# Nanobody mutations at a peptidyl-prolyl cis-trans isomerase interface

The target was a peptidyl-prolyl cis-trans isomerase.

Target sequence: MSFGQRDYDRTKPEIDFPGETPPTELVVEDLIEGSGPAVEAGSRVQVHYVGVAWSTGEEFDASWNRGTPLPLTVGVGQVIAGWDQGLLGMKVGGRRRLEIPPHLGYGARGAGSAIGPNETLIFVCDLVSVD

Starting nanobody, numbered sequentially along the chain: QVQLQESGGGLVQPGGSLRLSCAASGSISNLYEMGWYRQDPGKGRELVALITSDGETKYAGSVKGRFTISRDNAKNTVYLEMSSLKPEDTAVYYCNAIEPKKGPLLDSFWGQGTQVTVSS

All structures and binding effects described here are computational predictions that only experiments could confirm.

## Design 1: S53V and P104V

The nanobody's S53, in CDR2, had grazed target R109. Its P104, in CDR3, had nestled against target Y49, L70, V79 and W83, sharing a backbone hydrogen bond with I80. With valine at both positions, the design ranked far lower than the starting nanobody, which was retained. No reliable bound arrangement emerged. Losing the proline ring, which restrains the backbone and fitted this hydrophobic pocket, was the likelier cause, although neither mutation was tested alone.

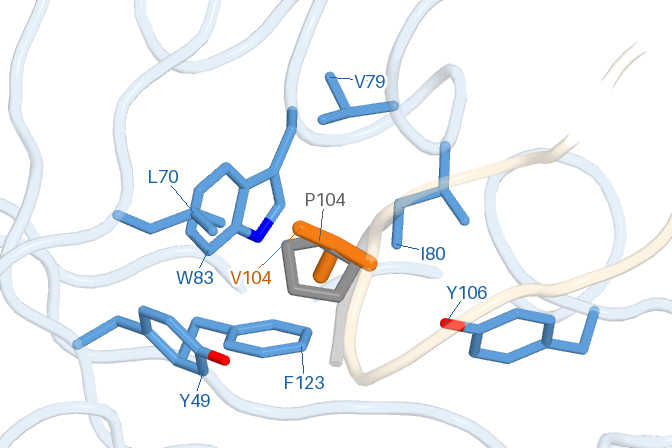
P104V beside target Y49, L70, V79, I80 and W83, with the old side chain gray, the new one orange and target residues blue. In every panel, a dashed line is a polar contact in that particular model; the description keeps to bonds found in a majority of the models.

## Design 2: P100V

P100 in CDR3 had rested against target Y106 and A111. Substituting valine left predicted binding about the same, so proline stayed. V100 touched Y106 but not A111, and nanobody R71 approached the similarly charged target R109. Another small nonpolar side chain apparently sufficed here.

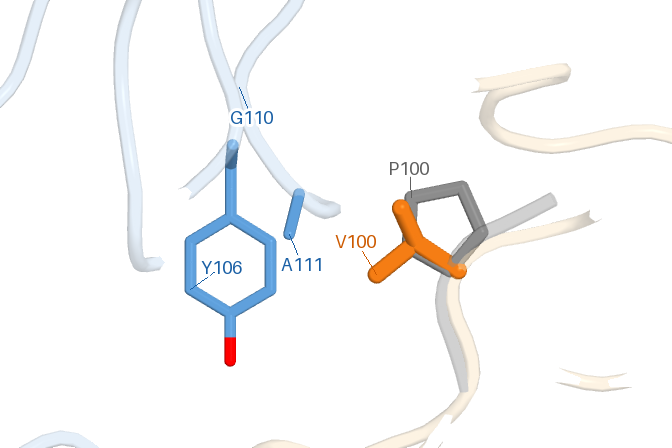
P100V with target Y106, G110 and A111.

## Design 3: P104I and L106N

Both mutations fell in CDR3, where P104 had filled the pocket and L106 had lain along target Q78, V79 and I80, bonding backbone to backbone with Q78. The pair was predicted to weaken binding greatly and was dropped. The nanobody could not be placed with confidence. Either removing the ring or putting a polar amide against hydrophobic residues could have been responsible.

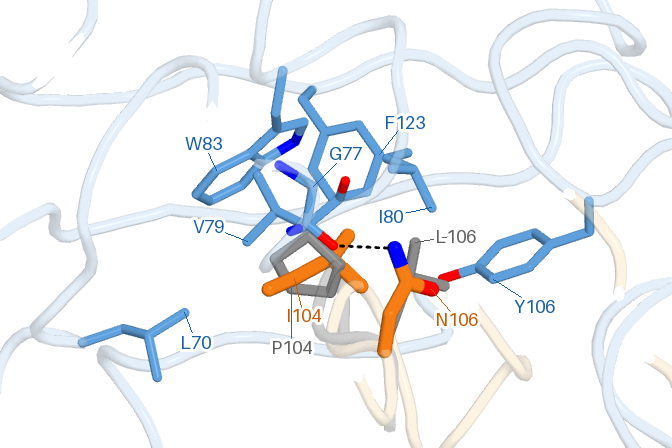
P104I and L106N with target L70, V79, I80 and W83.

## Design 4: E99K and S108E

These mutations reversed one CDR3 charge and added another, at positions without stable target contacts. The design ranked level with the starting nanobody and was not kept. Neither new side chain engaged the target, which probably explained the indifference. Nanobody D54 gained contacts with target G107 and A108, without evident benefit.

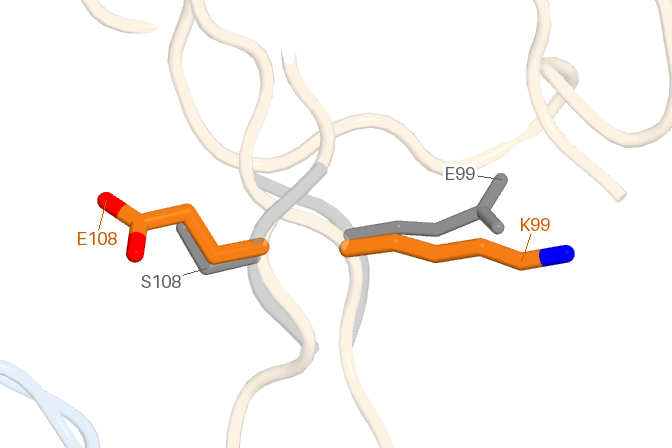
E99K and S108E, with no target residue near enough to show.

## Design 5: N30G and S108E

N30 in CDR1 had leaned on target R109 and hydrogen-bonded to the G110 backbone, whereas nanobody S108 had no regular partner. Changing both was expected neither to help nor to hurt, and the starting sequence remained the best design so far. G30 only brushed R109 and E108 stayed free, suggesting that the asparagine's contacts contributed little.

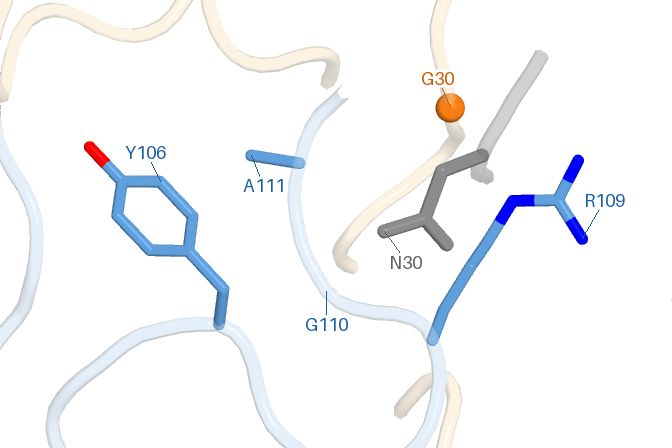
N30G with target Y106, R109, G110 and A111.

## Design 6: Y32L and K58R

Y32 in CDR1 had touched target Y106 and hydrogen-bonded to the G105 backbone, while K58 in CDR2 had made no lasting contact. This design was a better predicted binder, and both mutations were carried forward. L32 kept the Y106 contact without the hydrogen bond, and R58 remained unengaged. The smaller leucine may have fitted more comfortably against Y106, but its effect was not separated from that of K58R.

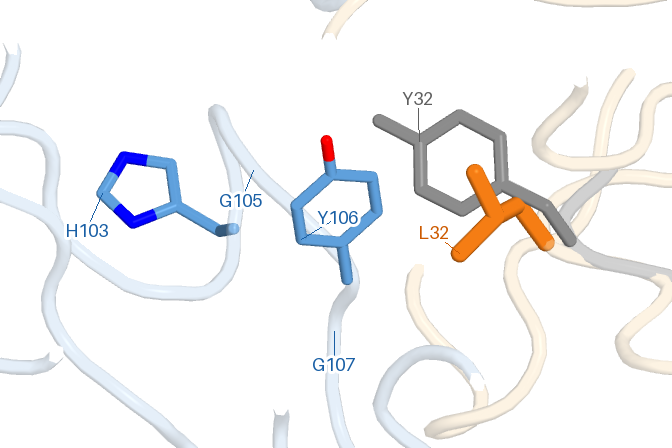
Y32L with target H103, G105, Y106 and G107.

## Design 7: L31F and D54S

L31 in CDR1 had lacked a consistent target contact, and D54 in CDR2 had only skimmed target A108. The result ranked alongside design 6, which remained the best design so far. F31 and S54 made marginal contact with target R109 and A108, respectively. Nanobody L32 and P100 now met R109, while N30 traded its earlier contacts for a backbone hydrogen bond to that arginine. These gains and losses may have balanced.

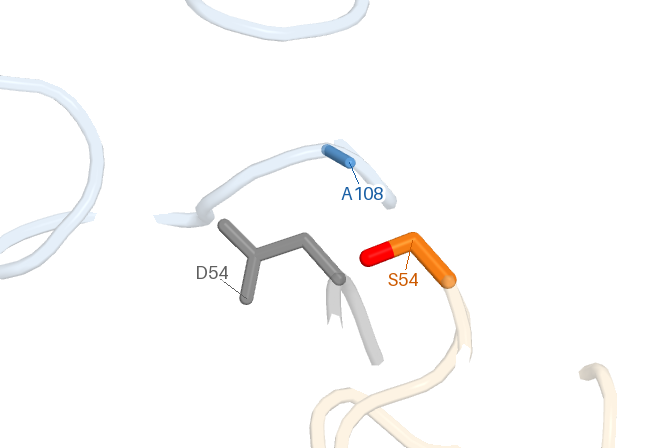
D54S with target A108.

## Design 8: S53F and K102Y

Nanobody S53 had lightly touched target A108 and R109, and K102 in CDR3 had pressed against target R66, bringing positive charges together. The two aromatic replacements were predicted to strengthen binding and were adopted. F53 lay against R109, and Y102 against target L70. Nanobody L32 also reached R109, while N30 lost its contacts with target R109 and G110. Relief of charge repulsion and added nonpolar packing were both plausible contributors.

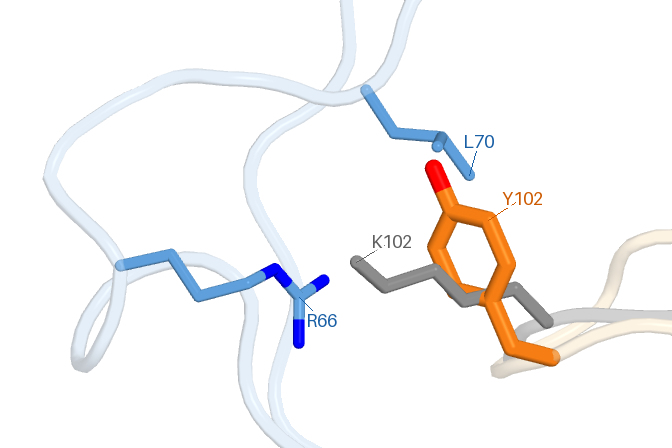
K102Y with target R66 and L70.

## Design 9: L32Y and F53W

Nanobody L32 had contacted target Y106 and R109, with F53 also against R109. Enlarging both gave a poorer predicted binder than design 8, which was retained. Y32 touched only Y106, and W53 shifted to target G107 and A108. Nanobody N30 recovered its original contacts, and D54 left A108. The bulkier pair seemed less able to pack around R109.

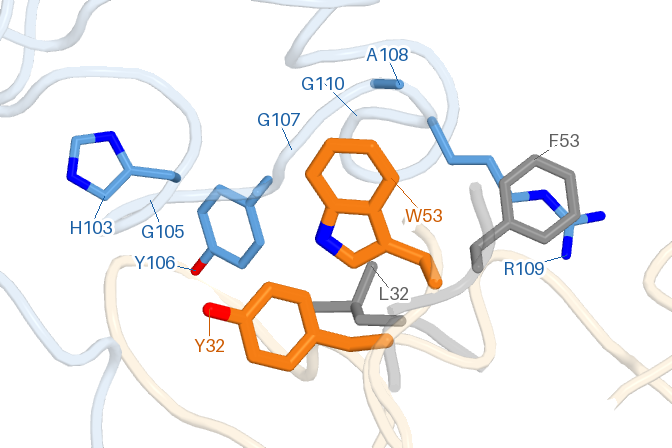
L32Y and F53W with target Y106, G107, A108 and R109.

## Design 10: I28F and L105F

I28 in CDR1 had scarcely reached target R109, while L105 in CDR3 had sat against target L70 and Q78. With phenylalanine at both sites, the design ranked far lower and was discarded. F28 made no steady contact, but F105 added target L72 and V79. Elsewhere, nanobody G103 lost its backbone hydrogen bond to target D61, Y102 moved from target L70 to R66, and N30 replaced L32 against R109. The larger ring may have displaced CDR3 despite touching more of the target, though I28F could also have contributed.

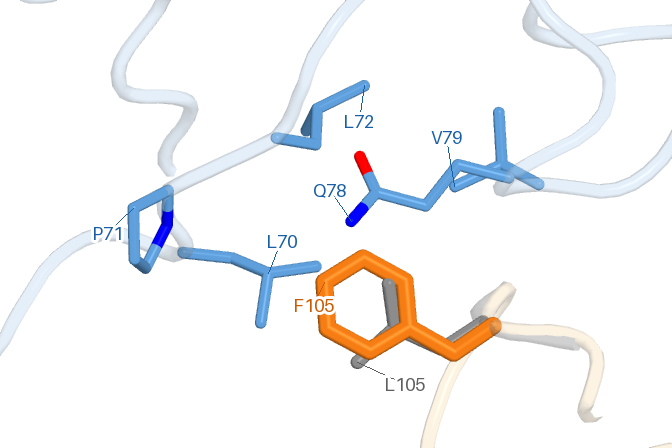
L105F with target L70, L72, Q78 and V79.

## Design 11: L31F

In design 8, nanobody L31 had made only glancing contact with target R109. Phenylalanine alone was expected to help, making this the best design so far. F31 was similarly peripheral, but nanobody P100 gained packing against R109, and a backbone hydrogen bond to that arginine passed from nanobody S29 to N30. The effect may have been indirect, through loop positioning. Similar contacts had brought no gain in design 7, which carried L31F in a different setting, so they were an incomplete explanation.

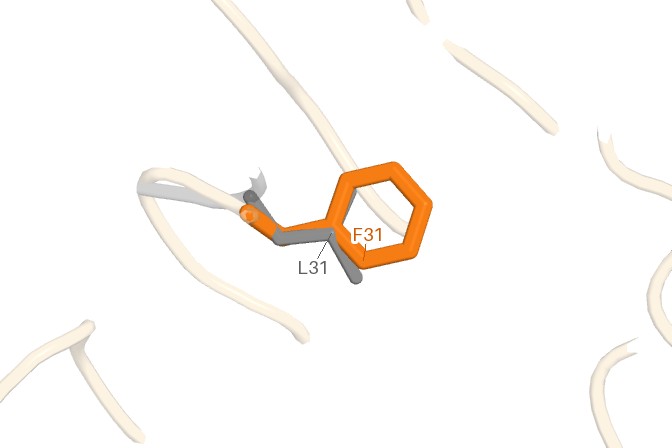
L31F, with no target residue close enough to draw.

## Design 12: L32R and P104L

Nanobody L32 had packed against target Y106 and R109, and P104 had occupied the hydrophobic pocket. Their replacement produced a much poorer predicted binder, so design 11 stood. No dependable complex was obtained, as with the earlier designs lacking P104. This again implicated the proline, although an arginine placed near target R109 could also have caused repulsion.

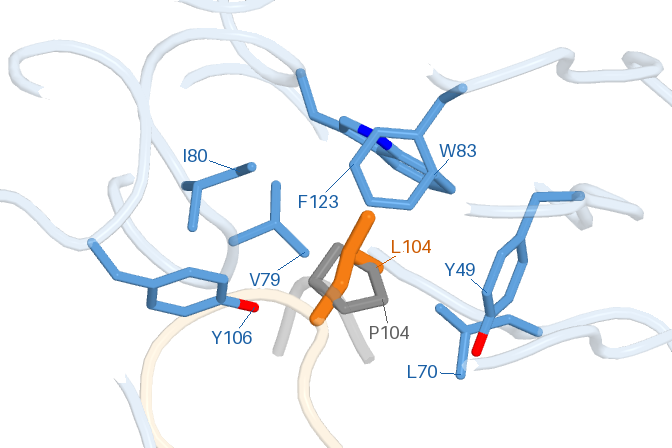
P104L with target Y49, L70, V79, I80 and W83.

## Design 13: N30G and E56I

Nanobody N30 had bonded to target R109 through its backbone, and E56 in CDR2 had no stable partner. The ranking hardly moved, and neither mutation was kept. G30 preserved the hydrogen bond, which needed no side chain, and I56 stayed uninvolved. Nanobody L105 lost contact with target Q78 at no apparent cost.

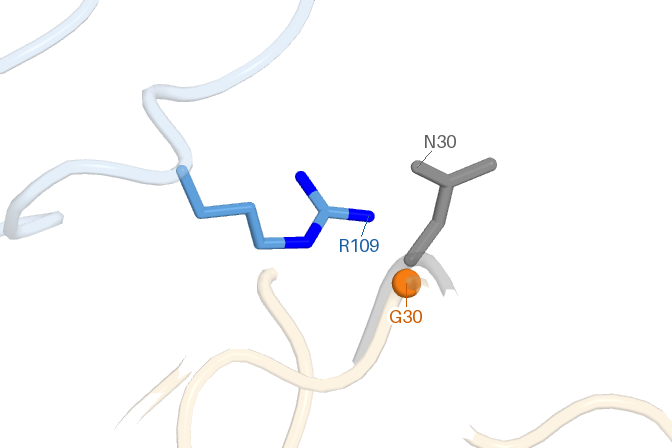
N30G with target R109.

## Design 14: T52N

T52 in CDR2 had made no sustained contact with the target. Predicted binding was essentially unchanged with asparagine, and threonine was retained. N52 was likewise unengaged, probably explaining the tolerance. Nanobody P104 picked up target F123, while D54 lost target A108.

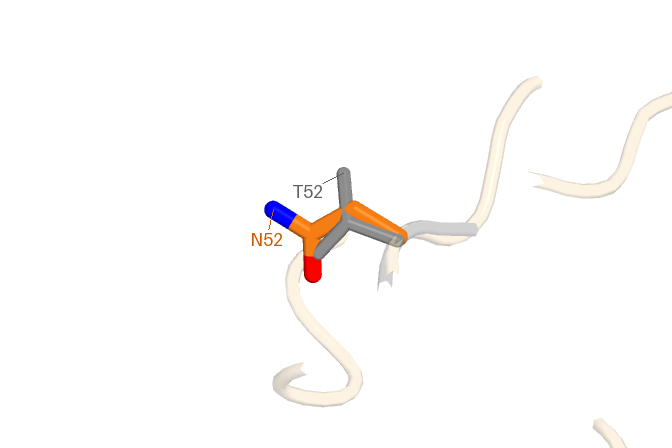
T52N, with no target residue within drawing range.

## Design 15: N30G and E99Q

Both nanobody residues had faced target R109, N30 through its backbone hydrogen bond and E99 through a faint contact. The design ranked about equal to design 11 and did not replace it. G30 held the bond, while Q99 had no persistent contact. Any attraction between the glutamate and R109 therefore appeared to matter little.

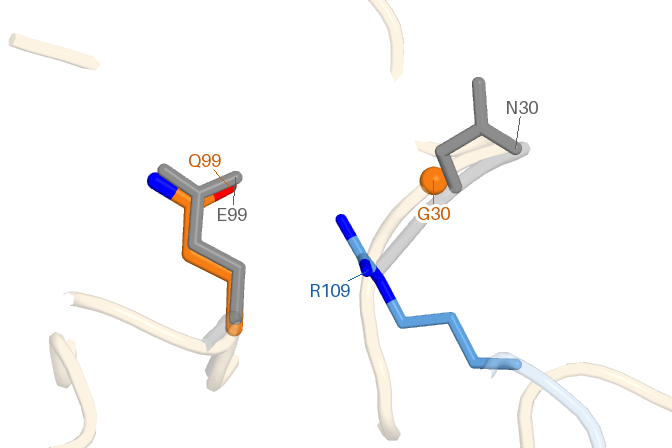
N30G and E99Q with target R109.

## Design 16: N30G and D107E

Glycine again replaced nanobody N30, the backbone partner of target R109, while glutamate replaced D107, a CDR3 residue without steady contacts. The pair was predicted to be neutral and was set aside. The hydrogen bond survived and E107 found no partner, consistent with neither side chain carrying the interface.

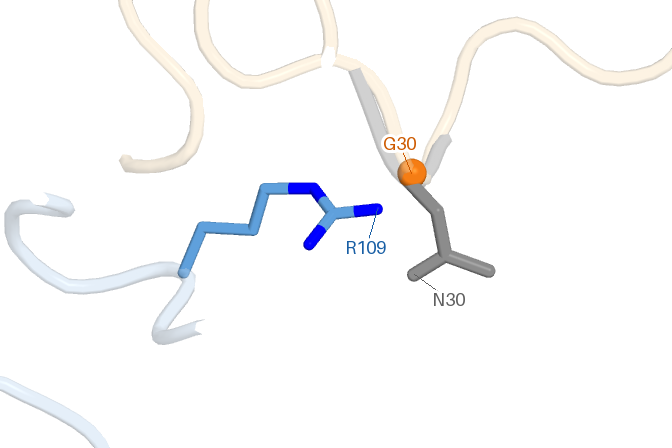
N30G beside target R109.

## Design 17: F53D and Y102W

Nanobody F53 had covered target A108 and R109, and Y102 had rested on target L70. These mutations were expected to hurt substantially and were rejected. D53 still touched R109 and hydrogen-bonded to its backbone, while W102 spanned target R66 and L70. However, nanobody G103 lost its bond to target D61, and D54 left A108. The cost of stripping water from aspartate, or displacement of CDR3 by tryptophan, may have outweighed the new contacts.

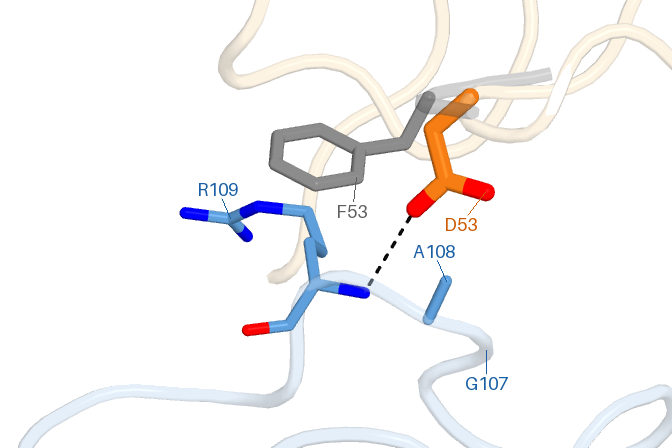
F53D with target G107, A108 and R109.

## Design 18: L32N and Y102I

Nanobody L32 had offered a nonpolar surface to target Y106 and R109, as Y102 had to target L70. Replacing them was predicted to weaken binding sharply, and design 11 was kept. N32 lay against R109 and hydrogen-bonded to it and to the target Y106 and G110 backbones. I102 only grazed target D61 and R66, and nanobody P100 lost R109. The added hydrogen bonds apparently did not repay the lost packing, though the two mutations could not be judged separately.

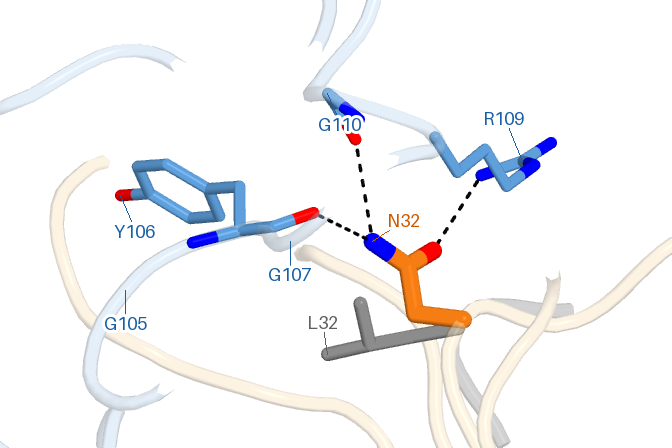
L32N with target Y106, R109 and G110.

## What the predictions favored

Design 11 was the best overall, carrying L31F, Y32L, S53F, K58R and K102Y. It ranked far higher than the starting nanobody, and its interface was predicted with moderate confidence.

Final sequence: QVQLQESGGGLVQPGGSLRLSCAASGSISNFLEMGWYRQDPGKGRELVALITFDGETRYAGSVKGRFTISRDNAKNTVYLEMSSLKPEDTAVYYCNAIEPKYGPLLDSFWGQGTQVTVSS

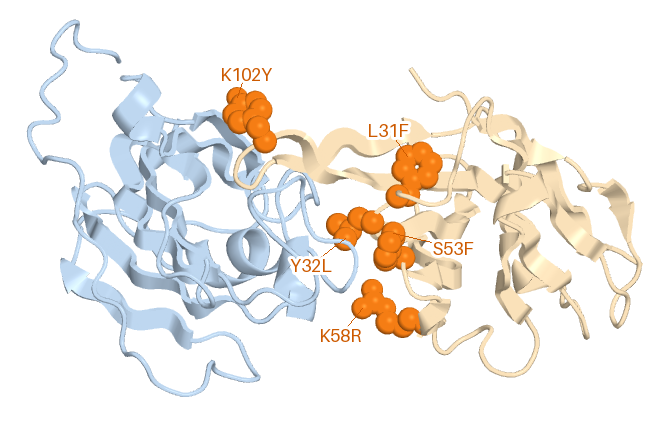
The final complex, with the target pale blue, the nanobody pale orange and side chains that differ from the start as orange spheres.

The predictions favored a CDR3 with proline at 104 in the target pocket lined by Y49, L70, V79 and W83, followed by leucines at 105 and 106. Backbone hydrogen bonds from nanobody G103, P104 and L106 secured this segment. Nearby, tyrosine at 102 reached target L70 and avoided a positive charge beside R66. Along the target's Y106 to A111 stretch, the preferred nanobody residues were nonpolar: leucine at 32, phenylalanine at 53 and proline or valine at 100. Phenylalanine at 31 was the only gain isolated by a single mutation, whereas nanobody positions 30, 52, 56, 99, 107 and 108 tolerated the changes tried.

On the evidence of paired mutations, the predictions argued against replacing nanobody P104, enlarging L105, placing tryptophan at 53 or 102 or isoleucine at 102, and introducing polar or charged residues at 32, 53 or 106. They favored preserving well-fitted nonpolar packing and the CDR3 backbone bonds over simply adding contacts.